Side-chain substitutions in a minibinder for a Cetobacterium sulfurtransferase

The starting design is an 85-residue minibinder that lays two helices and their connecting loop against its target, a rhodanese-related sulfurtransferase from Cetobacterium.

Target sequence: MIIEIGKEKALELLNNHQIMVIDARSAEEVEESETLTEDTINLTTEDKNHFDMMVNMLPKDVEYLIYSNNGISSLRLARTLEELGFERIYNLTDGIENFNVEMGS

Starting design: MSEEAKKEYEEFEEEVLEIIEFAEENLPEMDKYELKFALKVFKFVKRVLKKFADVLPDEVEILEKDIEKAEKKVKEAFEEKKKQQ

Predicted complex (target, then binder):
């Protein structure tokens, strides 16, 4: 099941140390940018060989928070993971681009 | 009293052991990005495991040692990839 969430719910989930955070952006984008947490993992469907190896190392019975720049690539990843048997997925609807703008004071 | 926690632990332990087995079987084929990914997954799994430490301390300690053995093998493989330049 995929749940679309906003910033407030994402912040609540980040206080939960048992949620895995996935950045669905390209490896280049992740290297050039900050991630939501230091422990955020990078996983993208655009690199099939890496994706197949990496997805088989993920536990399926834990909660995931998945994000990208604007919520589109992350929703695509979330749908792929759901088809593979991952059951508890949160997608950050507006992505990380709006995450910092809403805090912009 | 802790029957639900023990069942939850056993299901999580089974997944963790399967992930360890997969990673160890595929070590020769992993590149540095996949090896680094595996290390982050093991760190996460150890963090989840701590929620069981008060209820099942001995089982948690044993699984932590198994995870750390796998981490050592992944780190050694990562260092070998760096030498290949």
């Amino acid at each position: 099941m995929i749940i679309e969430i906003g910033k407030e719910k994402a912040l609540e989930l980040l206080n939960n140390h048992q949620i895995m955070v996935i950045d669905a952006r390209s490896a280049e984008e992740v290297e050039e940018s900050e991630t939501l947490t230091e422990d955020t993992i990078n996983l993208t469907t655009e690199d099939k060989n890496h994706f197949d190896m990496m997805v088989n190392m993920l536990p399926k019975d834990v909660e995931y928070l998945i994000y990208s720049n604007n919520g589109i690539s992350s929703l695509r990843l979330a749908r792929t993971l759901e088809e593979l048997g991952f059951e508890r997925i949160y997608n950050l609807t507006d992505g990380i681009e709006n995450f910092n703008v809403e805090m912009g004071s | 009293m802790s029957e639900e926690a023990k069942k939850e632990y056993e299901e999580f332990e089974e997944e963790v052991l399967e992930i360890i087995e997969f990673a160890e079987e595929n070590l020769p084929e992993m590149d540095k990005y996949e090896l680094k990914f595996a290390l982050k997954v093991f760190k996460f799994v150890k963090r989840v495991l701590k929620k069981f430490a008060d209820v099942l301390p001995d089982e948690v300690e044993i699984l932590e040692k198994d995870i750390e053995k796998a981490e050592k093998k992944v780190k050694e493989a990562f260092e070998e990839k760096k030498k290949q330049q």

Binder residues Ile19, Phe22, Met30 and Phe37 gather around a nonpolar patch formed by target Met53, Met54 and Met57, while binder Phe44 lies against target Met20 and its neighbors. Among the polar contacts, binder Glu15 hydrogen-bonds to the backbone of target Lys60 and Asp61, and binder Lys43 pairs with target Asp39.

All structures and binding outcomes here are computed, not measured. Each mutant is made from the baseline, the best binder so far, and compared with it.

Problem: What happens with Glu11 to Arg, Met30 to Leu, Tyr33 to Glu and Lys51 to Asn?

Solution: The set is expected to help, and becomes the baseline. Arg11 turns a like-charge encounter with target Asp61 into a salt bridge, and Asn51 hydrogen-bonds to target Gln18, which lysine only rested against. Leu30 still covers target Met53 and Met57, while position 33 shifts from target His50 to Met54. Relieving the repulsion is a plausible contributor, but no substitution is tested alone.

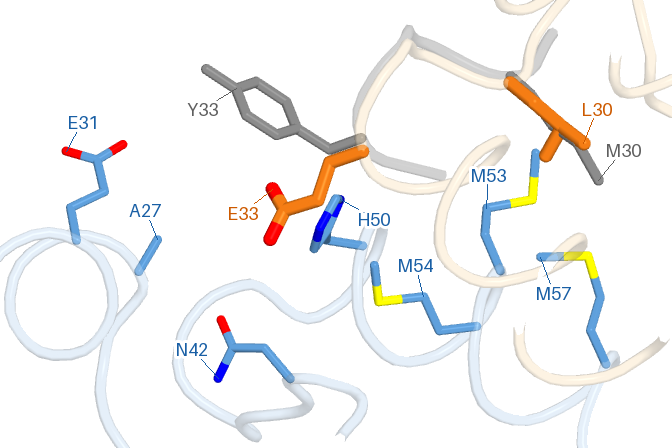
Met30 to Leu and Tyr33 to Glu near target His50, Met53, Met54 and Met57, with old side chains gray, new ones orange and target residues blue. Only one of the repeated predictions is pictured each time, with dashes for its possible hydrogen bonds; the text follows the consensus of the predictions, so the two can differ.

Problem: How do Leu27 to Ile and Phe37 to Val fare?

Solution: They are computed to be favorable, and both join the baseline. Position 27 has no lasting target contact before or after. Val37 keeps target Ile41 and Met54 but gives up Met57 and Leu58, and binder Arg47 regains its starting hold on target His17. A smaller side chain may let the helix settle differently, though either substitution could be responsible.

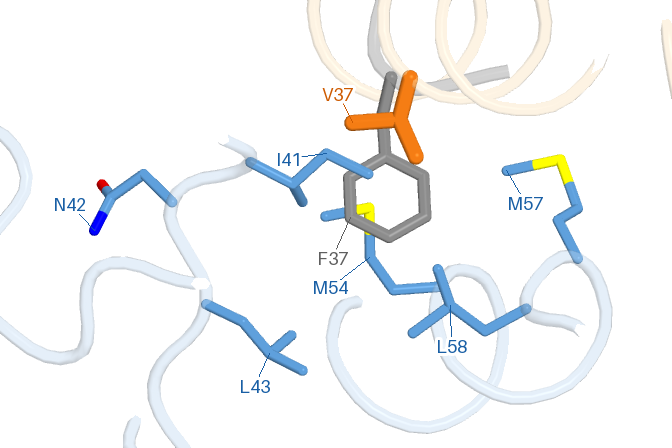
Phe37 to Val among target Ile41, Met54, Met57 and Leu58.

Problem: What follows from Glu15 to Gln with Arg47 to Gln?

Solution: Predicted binding is about level, so the baseline stays. Gln15 keeps the hydrogen bond to target Lys60 but not Asp61. Gln47 leaves target His17 for a backbone hydrogen bond with Gln18, which may compensate.

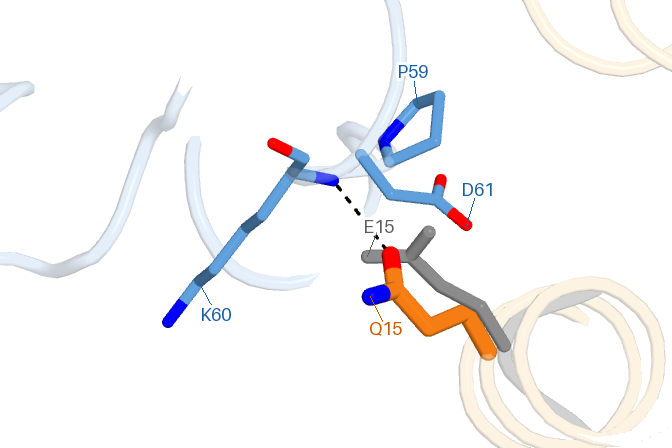
Glu15 to Gln beside target Pro59, Lys60 and Asp61.

Problem: What if Arg47 to Gln comes with Ala5 to Leu?

Solution: The computed effect is neutral, and neither is kept. Position 5 stays off the interface, and Gln47 again trades target His17 for Gln18, suggesting that the arginine is replaceable.

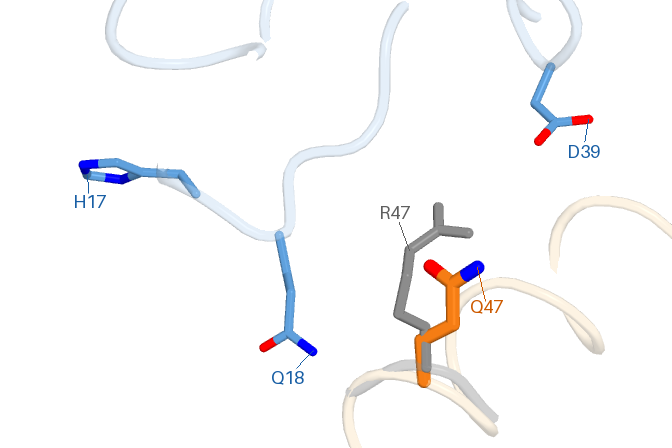
Arg47 to Gln near target His17, Gln18 and Asp39.

Problem: What comes of Glu15 to Met, Glu33 to Arg, Phe44 to Ile and Arg47 to Gln?

Solution: This combination is expected to hurt. Arg33 gains a salt bridge to target Asp47, but Met15 cannot make glutamate's hydrogen bonds, and Ile44 retains only target Met20 from the ring's broad footprint. Binder Arg11 also releases target Asp61. The losses may together outweigh the gain.

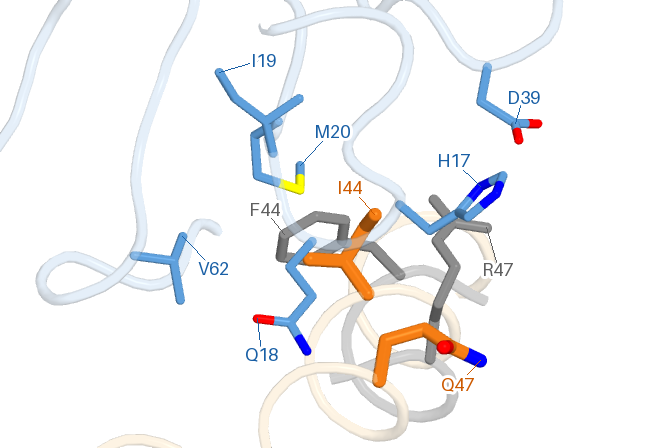
Phe44 to Ile and Arg47 to Gln by target His17, Gln18, Met20 and Val62.

Problem: How does a mutant with Glu15 to Asn, Ile19 to Val, Glu29 to Asp and Glu34 to Lys compare?

Solution: Little change is predicted, and the baseline stands. Asn15 loses the backbone hydrogen bonds, Val19 preserves contact with target Met57 and Pro59, and Asp29 remains peripheral. Despite its reversed charge, Lys34 still hydrogen-bonds to target His50 and also reaches Met57, perhaps offsetting the loss.

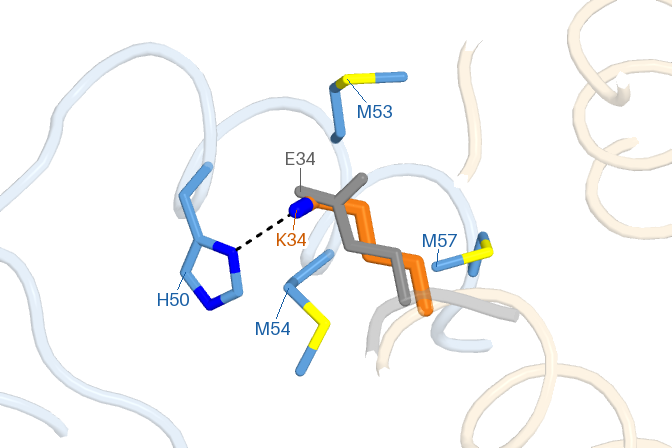
Glu34 to Lys beside target His50, Met53 and Met57.

Problem: What about Glu15 to Tyr, Glu33 to Asp, Glu34 to Asp and Arg47 to Ser?

Solution: Together they are computed to be unfavorable. Tyr15 leans on target Lys60 and Asp61 without hydrogen bonding, and the shorter Asp33 falls out of contact. Asp34 keeps its bond to target His50, while Ser47 moves to target Gln18. No single cause stands out.

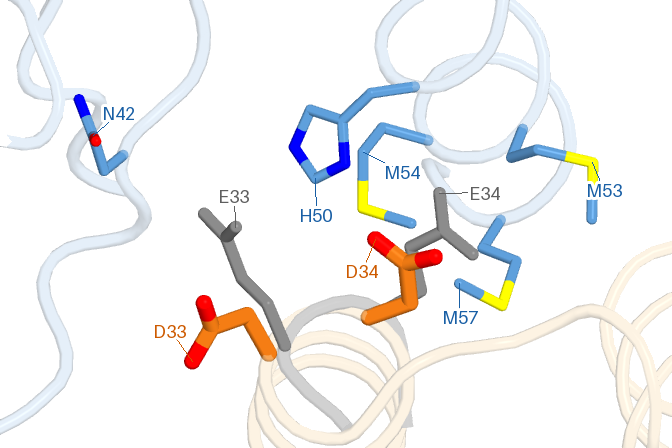
Glu33 to Asp and Glu34 to Asp near target Asn42, His50 and Met54.

Problem: Where do Glu15 to Asp, Glu29 to Asn, Leu30 to Phe and Glu33 to Trp lead?

Solution: The computed result is unfavorable. Asp15 and Phe30 keep their predecessors' partners, Asn29 stays marginal, and Trp33 settles against target Asn42 and His50. Binder Glu34 loses target Met53, and binder Arg47 loses target His17. Added bulk around the binder's loop may be awkward, but the contacts give no clear explanation.

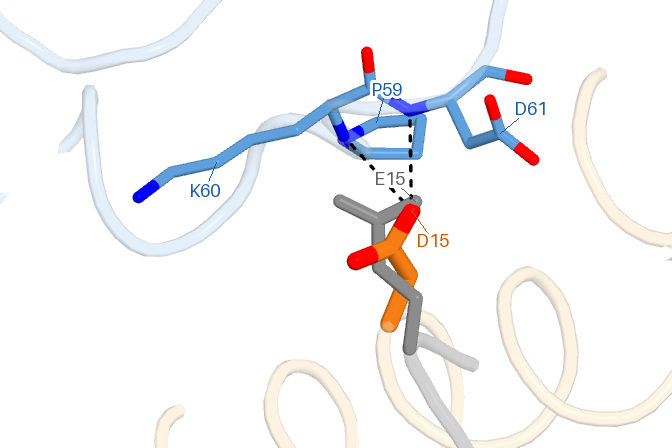
Glu15 to Asp alongside target Pro59, Lys60 and Asp61.

Problem: What is the effect of Leu30 to Tyr with Phe44 to Tyr?

Solution: The pair is expected to hurt badly. Both tyrosines retain the old contacts, and Tyr44 even adds a hydrogen bond to the backbone of target Gln18, so lost contacts at these positions cannot explain it. One possibility is the cost of taking a hydroxyl out of water and placing it against nonpolar surface.

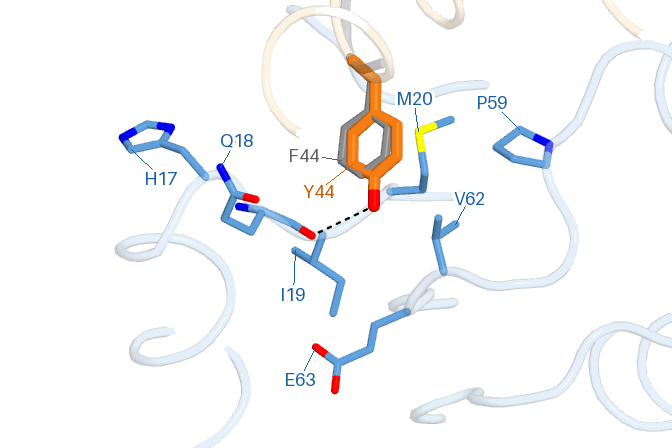
Phe44 to Tyr among target Gln18, Ile19, Met20 and Val62.

Problem: How does Glu15 to Gln do alongside Pro28 to Asp?

Solution: Modelled binding hardly moves, and neither is adopted. Position 28 remains outside the interface, and Gln15 keeps only the hydrogen bond to target Lys60. Binder Arg11 loses its salt bridge with target Asp61, so that pairing appears dispensable here.

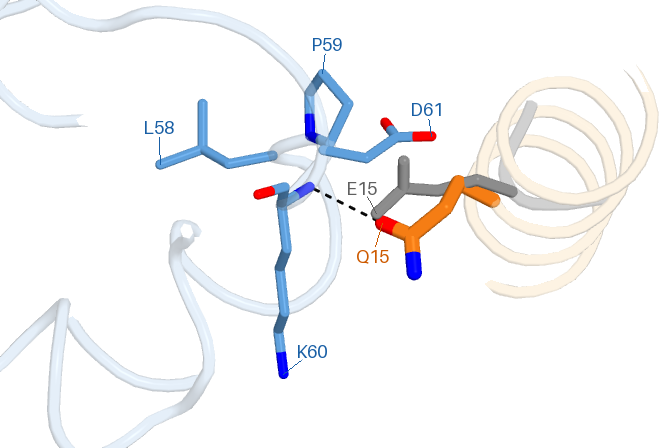
Glu15 to Gln near target Leu58, Pro59, Lys60 and Asp61.

Problem: And Glu15 to Ile with Arg47 to Asn?

Solution: The prediction is a near tie, leaving the baseline in place. Ile15 touches target Pro59 and Asp61 without hydrogen bonds, and Asn47 exchanges target His17 for Gln18. Nonpolar contact with the proline may partly stand in for polar bonding.

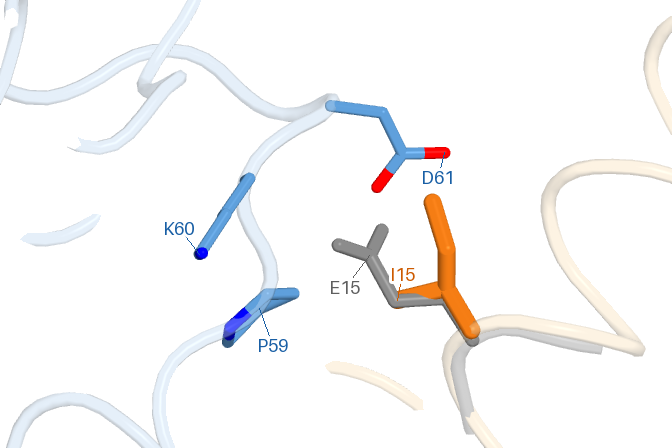
Glu15 to Ile by target Pro59, Lys60 and Asp61.

Problem: What results from Arg11 to Trp, Phe22 to Tyr, Asp31 to Tyr and Lys43 to Arg?

Solution: These substitutions are expected to hurt. Uncharged Trp11 forfeits the salt bridges to target Asp61 and Glu87, and Tyr31 finds no lasting partner. Tyr22 keeps the old contacts but brings a hydroxyl toward the methionine patch, while Arg43 still pairs with target Asp39. The lost charge and the added polarity are both candidates.

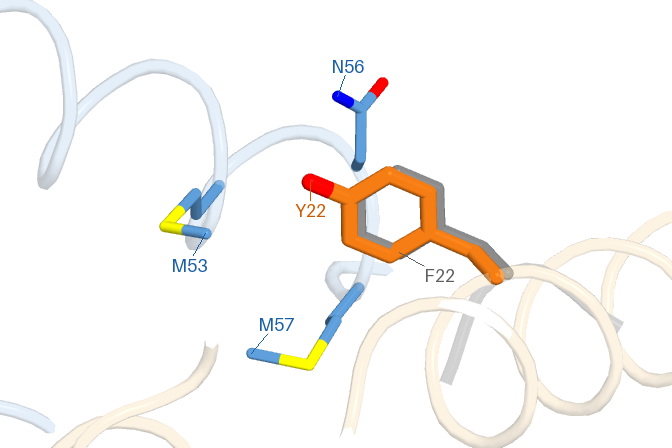
Phe22 to Tyr against target Met53, Asn56 and Met57.

Problem: How does the binder respond to Glu15 to Trp, Ala23 to Leu, Val37 to Arg and Arg47 to Gln?

Solution: The mutant is computed to be strongly unfavorable. Trp15 loses the backbone hydrogen bonds, Gln47 shifts to target Gln18, and Leu23 meets target Met57 as binder Leu30 leaves it. Arg37 gains hydrogen bonds to target Asn42 and His50, yet fitting a long, charged side chain beside target Ile41 and Met54 may cost more than they return.

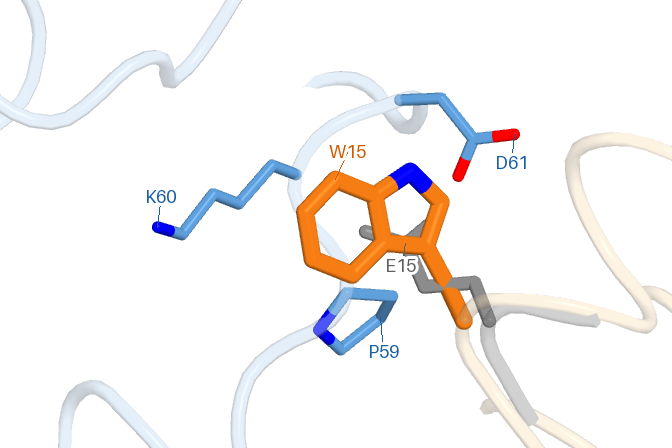
Glu15 to Trp beside target Pro59, Lys60 and Asp61.

Problem: What do Ile19 to Val, Leu30 to Asp, Glu34 to Lys and Asn51 to Asp do?

Solution: They are expected to hurt greatly. Asp30 abandons target Met53 and Met57, Val19 loses target Pro59, and Lys34 and Asp51 lack the former hydrogen bonds to target His50 and Gln18. Since Val19 and Lys34 are tolerated in an earlier mutant, suspicion falls on the aspartates, especially the one replacing a nonpolar contact.

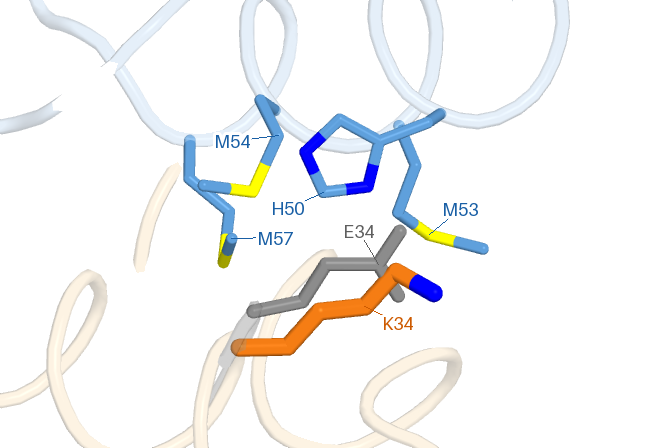
Glu34 to Lys near target His50, Met53, Met54 and Met57.

Problem: What is the outcome of Ile19 to Asn, Asp31 to Glu, Ala38 to Asn and Arg47 to Tyr?

Solution: An unfavorable change is computed. Asn19 swaps contact with target Met57 and Pro59 for a hydrogen bond to the backbone of target Asn56, and Asn38 brings another amide against that methionine. Glu31 has no stable partner, while Tyr47 rests on target His17 and Gln18. The amides probably suit the nonpolar patch poorly.

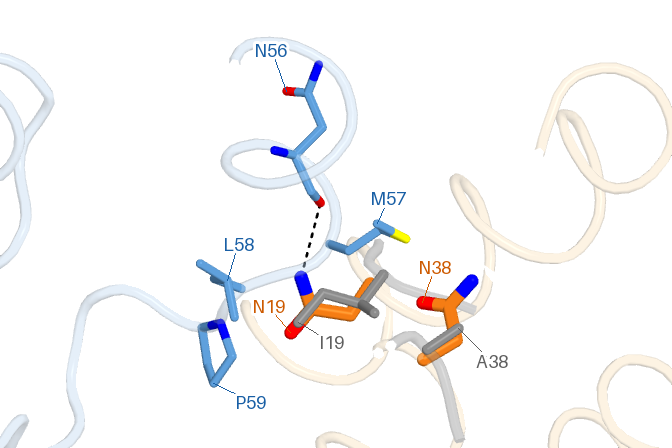
Ile19 to Asn and Ala38 to Asn around target Asn56, Met57 and Pro59.

Problem: How do Glu34 to Arg and Lys43 to Asp work out?

Solution: These charge reversals are expected to hurt. Arg34 maintains the hydrogen bond to target His50, whereas Asp43 loses the salt bridge with target Asp39. Offering an acid to another acid seems the likelier cause.

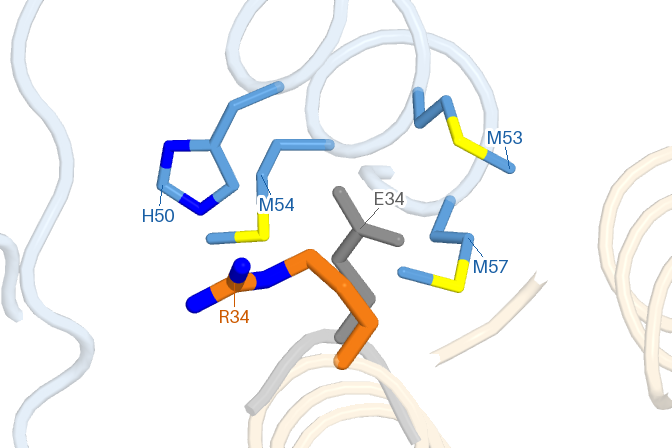
Glu34 to Arg beside target His50, Met53 and Met54.

Problem: What if the substitutions are Glu15 to Leu and Lys43 to Leu?

Solution: The pair is computed to be unfavorable. Leu15 touches target Asp61 without hydrogen bonding, and Leu43 only grazes target Asp39. Because isoleucine is tolerated at position 15, the missing salt bridge is the stronger suspect.

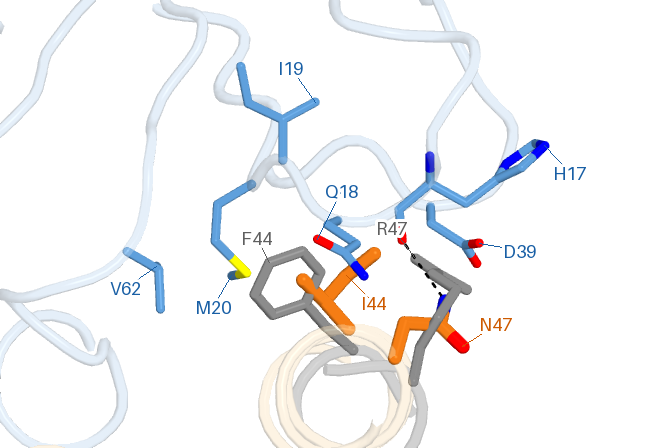
Glu15 to Leu near target Pro59, Lys60 and Asp61.

Problem: What happens with Glu15 to Gln, Asp31 to Thr, Phe44 to Ile and Arg47 to Asn?

Solution: No appreciable change is expected, so the baseline holds. Gln15 still bonds to target Lys60, Thr31 sits clear, and Asn47 bonds to target His17 and Gln18. Ile44 loses target Ile19 and Val62, but binder Phe12 picks up that valine and binder Val41 reaches target Met20, possibly filling in for the ring.

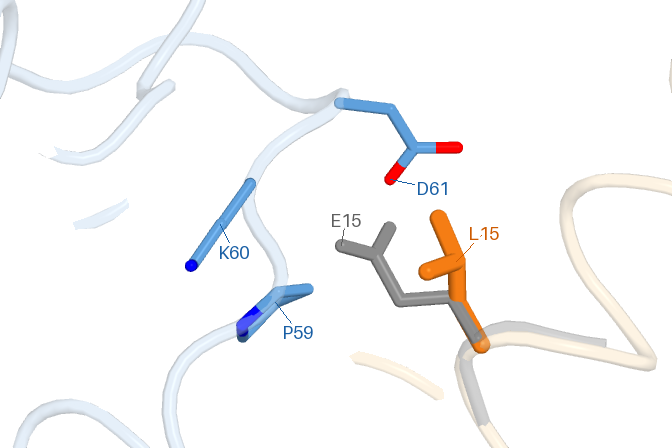
Phe44 to Ile and Arg47 to Asn by target His17, Gln18, Met20 and Val62.

Problem: How do Val37 to Thr and Arg47 to His compare with the baseline?

Solution: They are computed to be roughly neutral and are not kept. Thr37, similar in shape to valine, holds target Ile41 and Met54, suggesting that compactness matters here. His47 trades target His17 for a backbone hydrogen bond with Gln18.

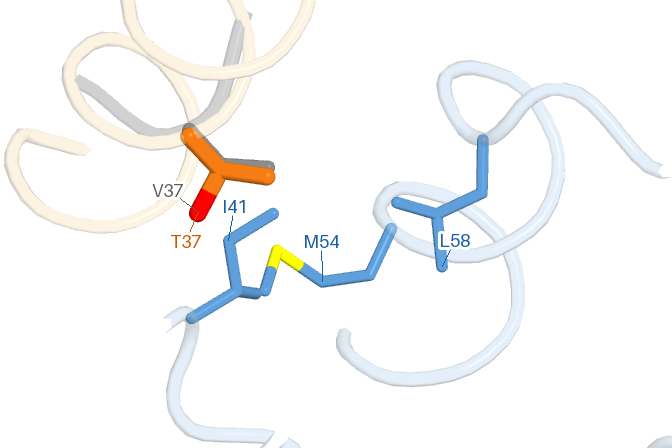
Val37 to Thr among target Ile41, Met54 and Leu58.

The best design overall is the second mutant, whose interface is predicted with confidence and which is expected to bind better than the start. It carries Glu11 to Arg, Leu27 to Ile, Met30 to Leu, Tyr33 to Glu, Phe37 to Val and Lys51 to Asn.

Final design: MSEEAKKEYERFEEEVLEIIEFAEENIPELDKEELKVALKVFKFVKRVLKNFADVLPDEVEILEKDIEKAEKKVKEAFEEKKKQQ

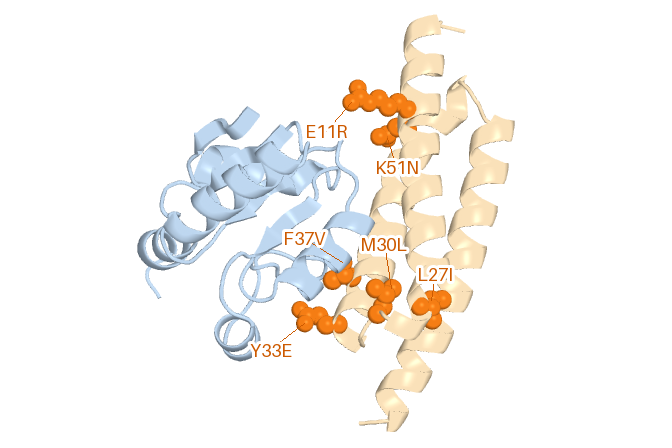
The whole final complex, with the target pale blue, the binder pale orange and side chains that differ from the start as orange spheres.

The predictions favor nonpolar cover for the target's methionine patch, supplied by binder Ile19, Phe22 and Leu30, with a compact valine or threonine at 37. Binder Phe44 covers the area around target Met20, though isoleucine can serve in some combinations. Around this core, they favor positive side chains facing target acids: Lys43 opposite target Asp39 and, less certainly, Arg11 near target Asp61 and Glu87. Binder Glu15, Glu34, Arg47 and Asn51 add hydrogen bonds, and positions 15 and 47 accept several replacements.

The choices to avoid are inferred from grouped substitutions, so each is tentative. In the binder, the predictions disfavor an aromatic or acidic residue at 30, arginine at 37, asparagines at 19 and 38, tyrosine at 22 or 44, and loss of the positive charge at 43. An extra hydrogen bond does not appear to make up for a poorly matched side chain in the nonpolar core.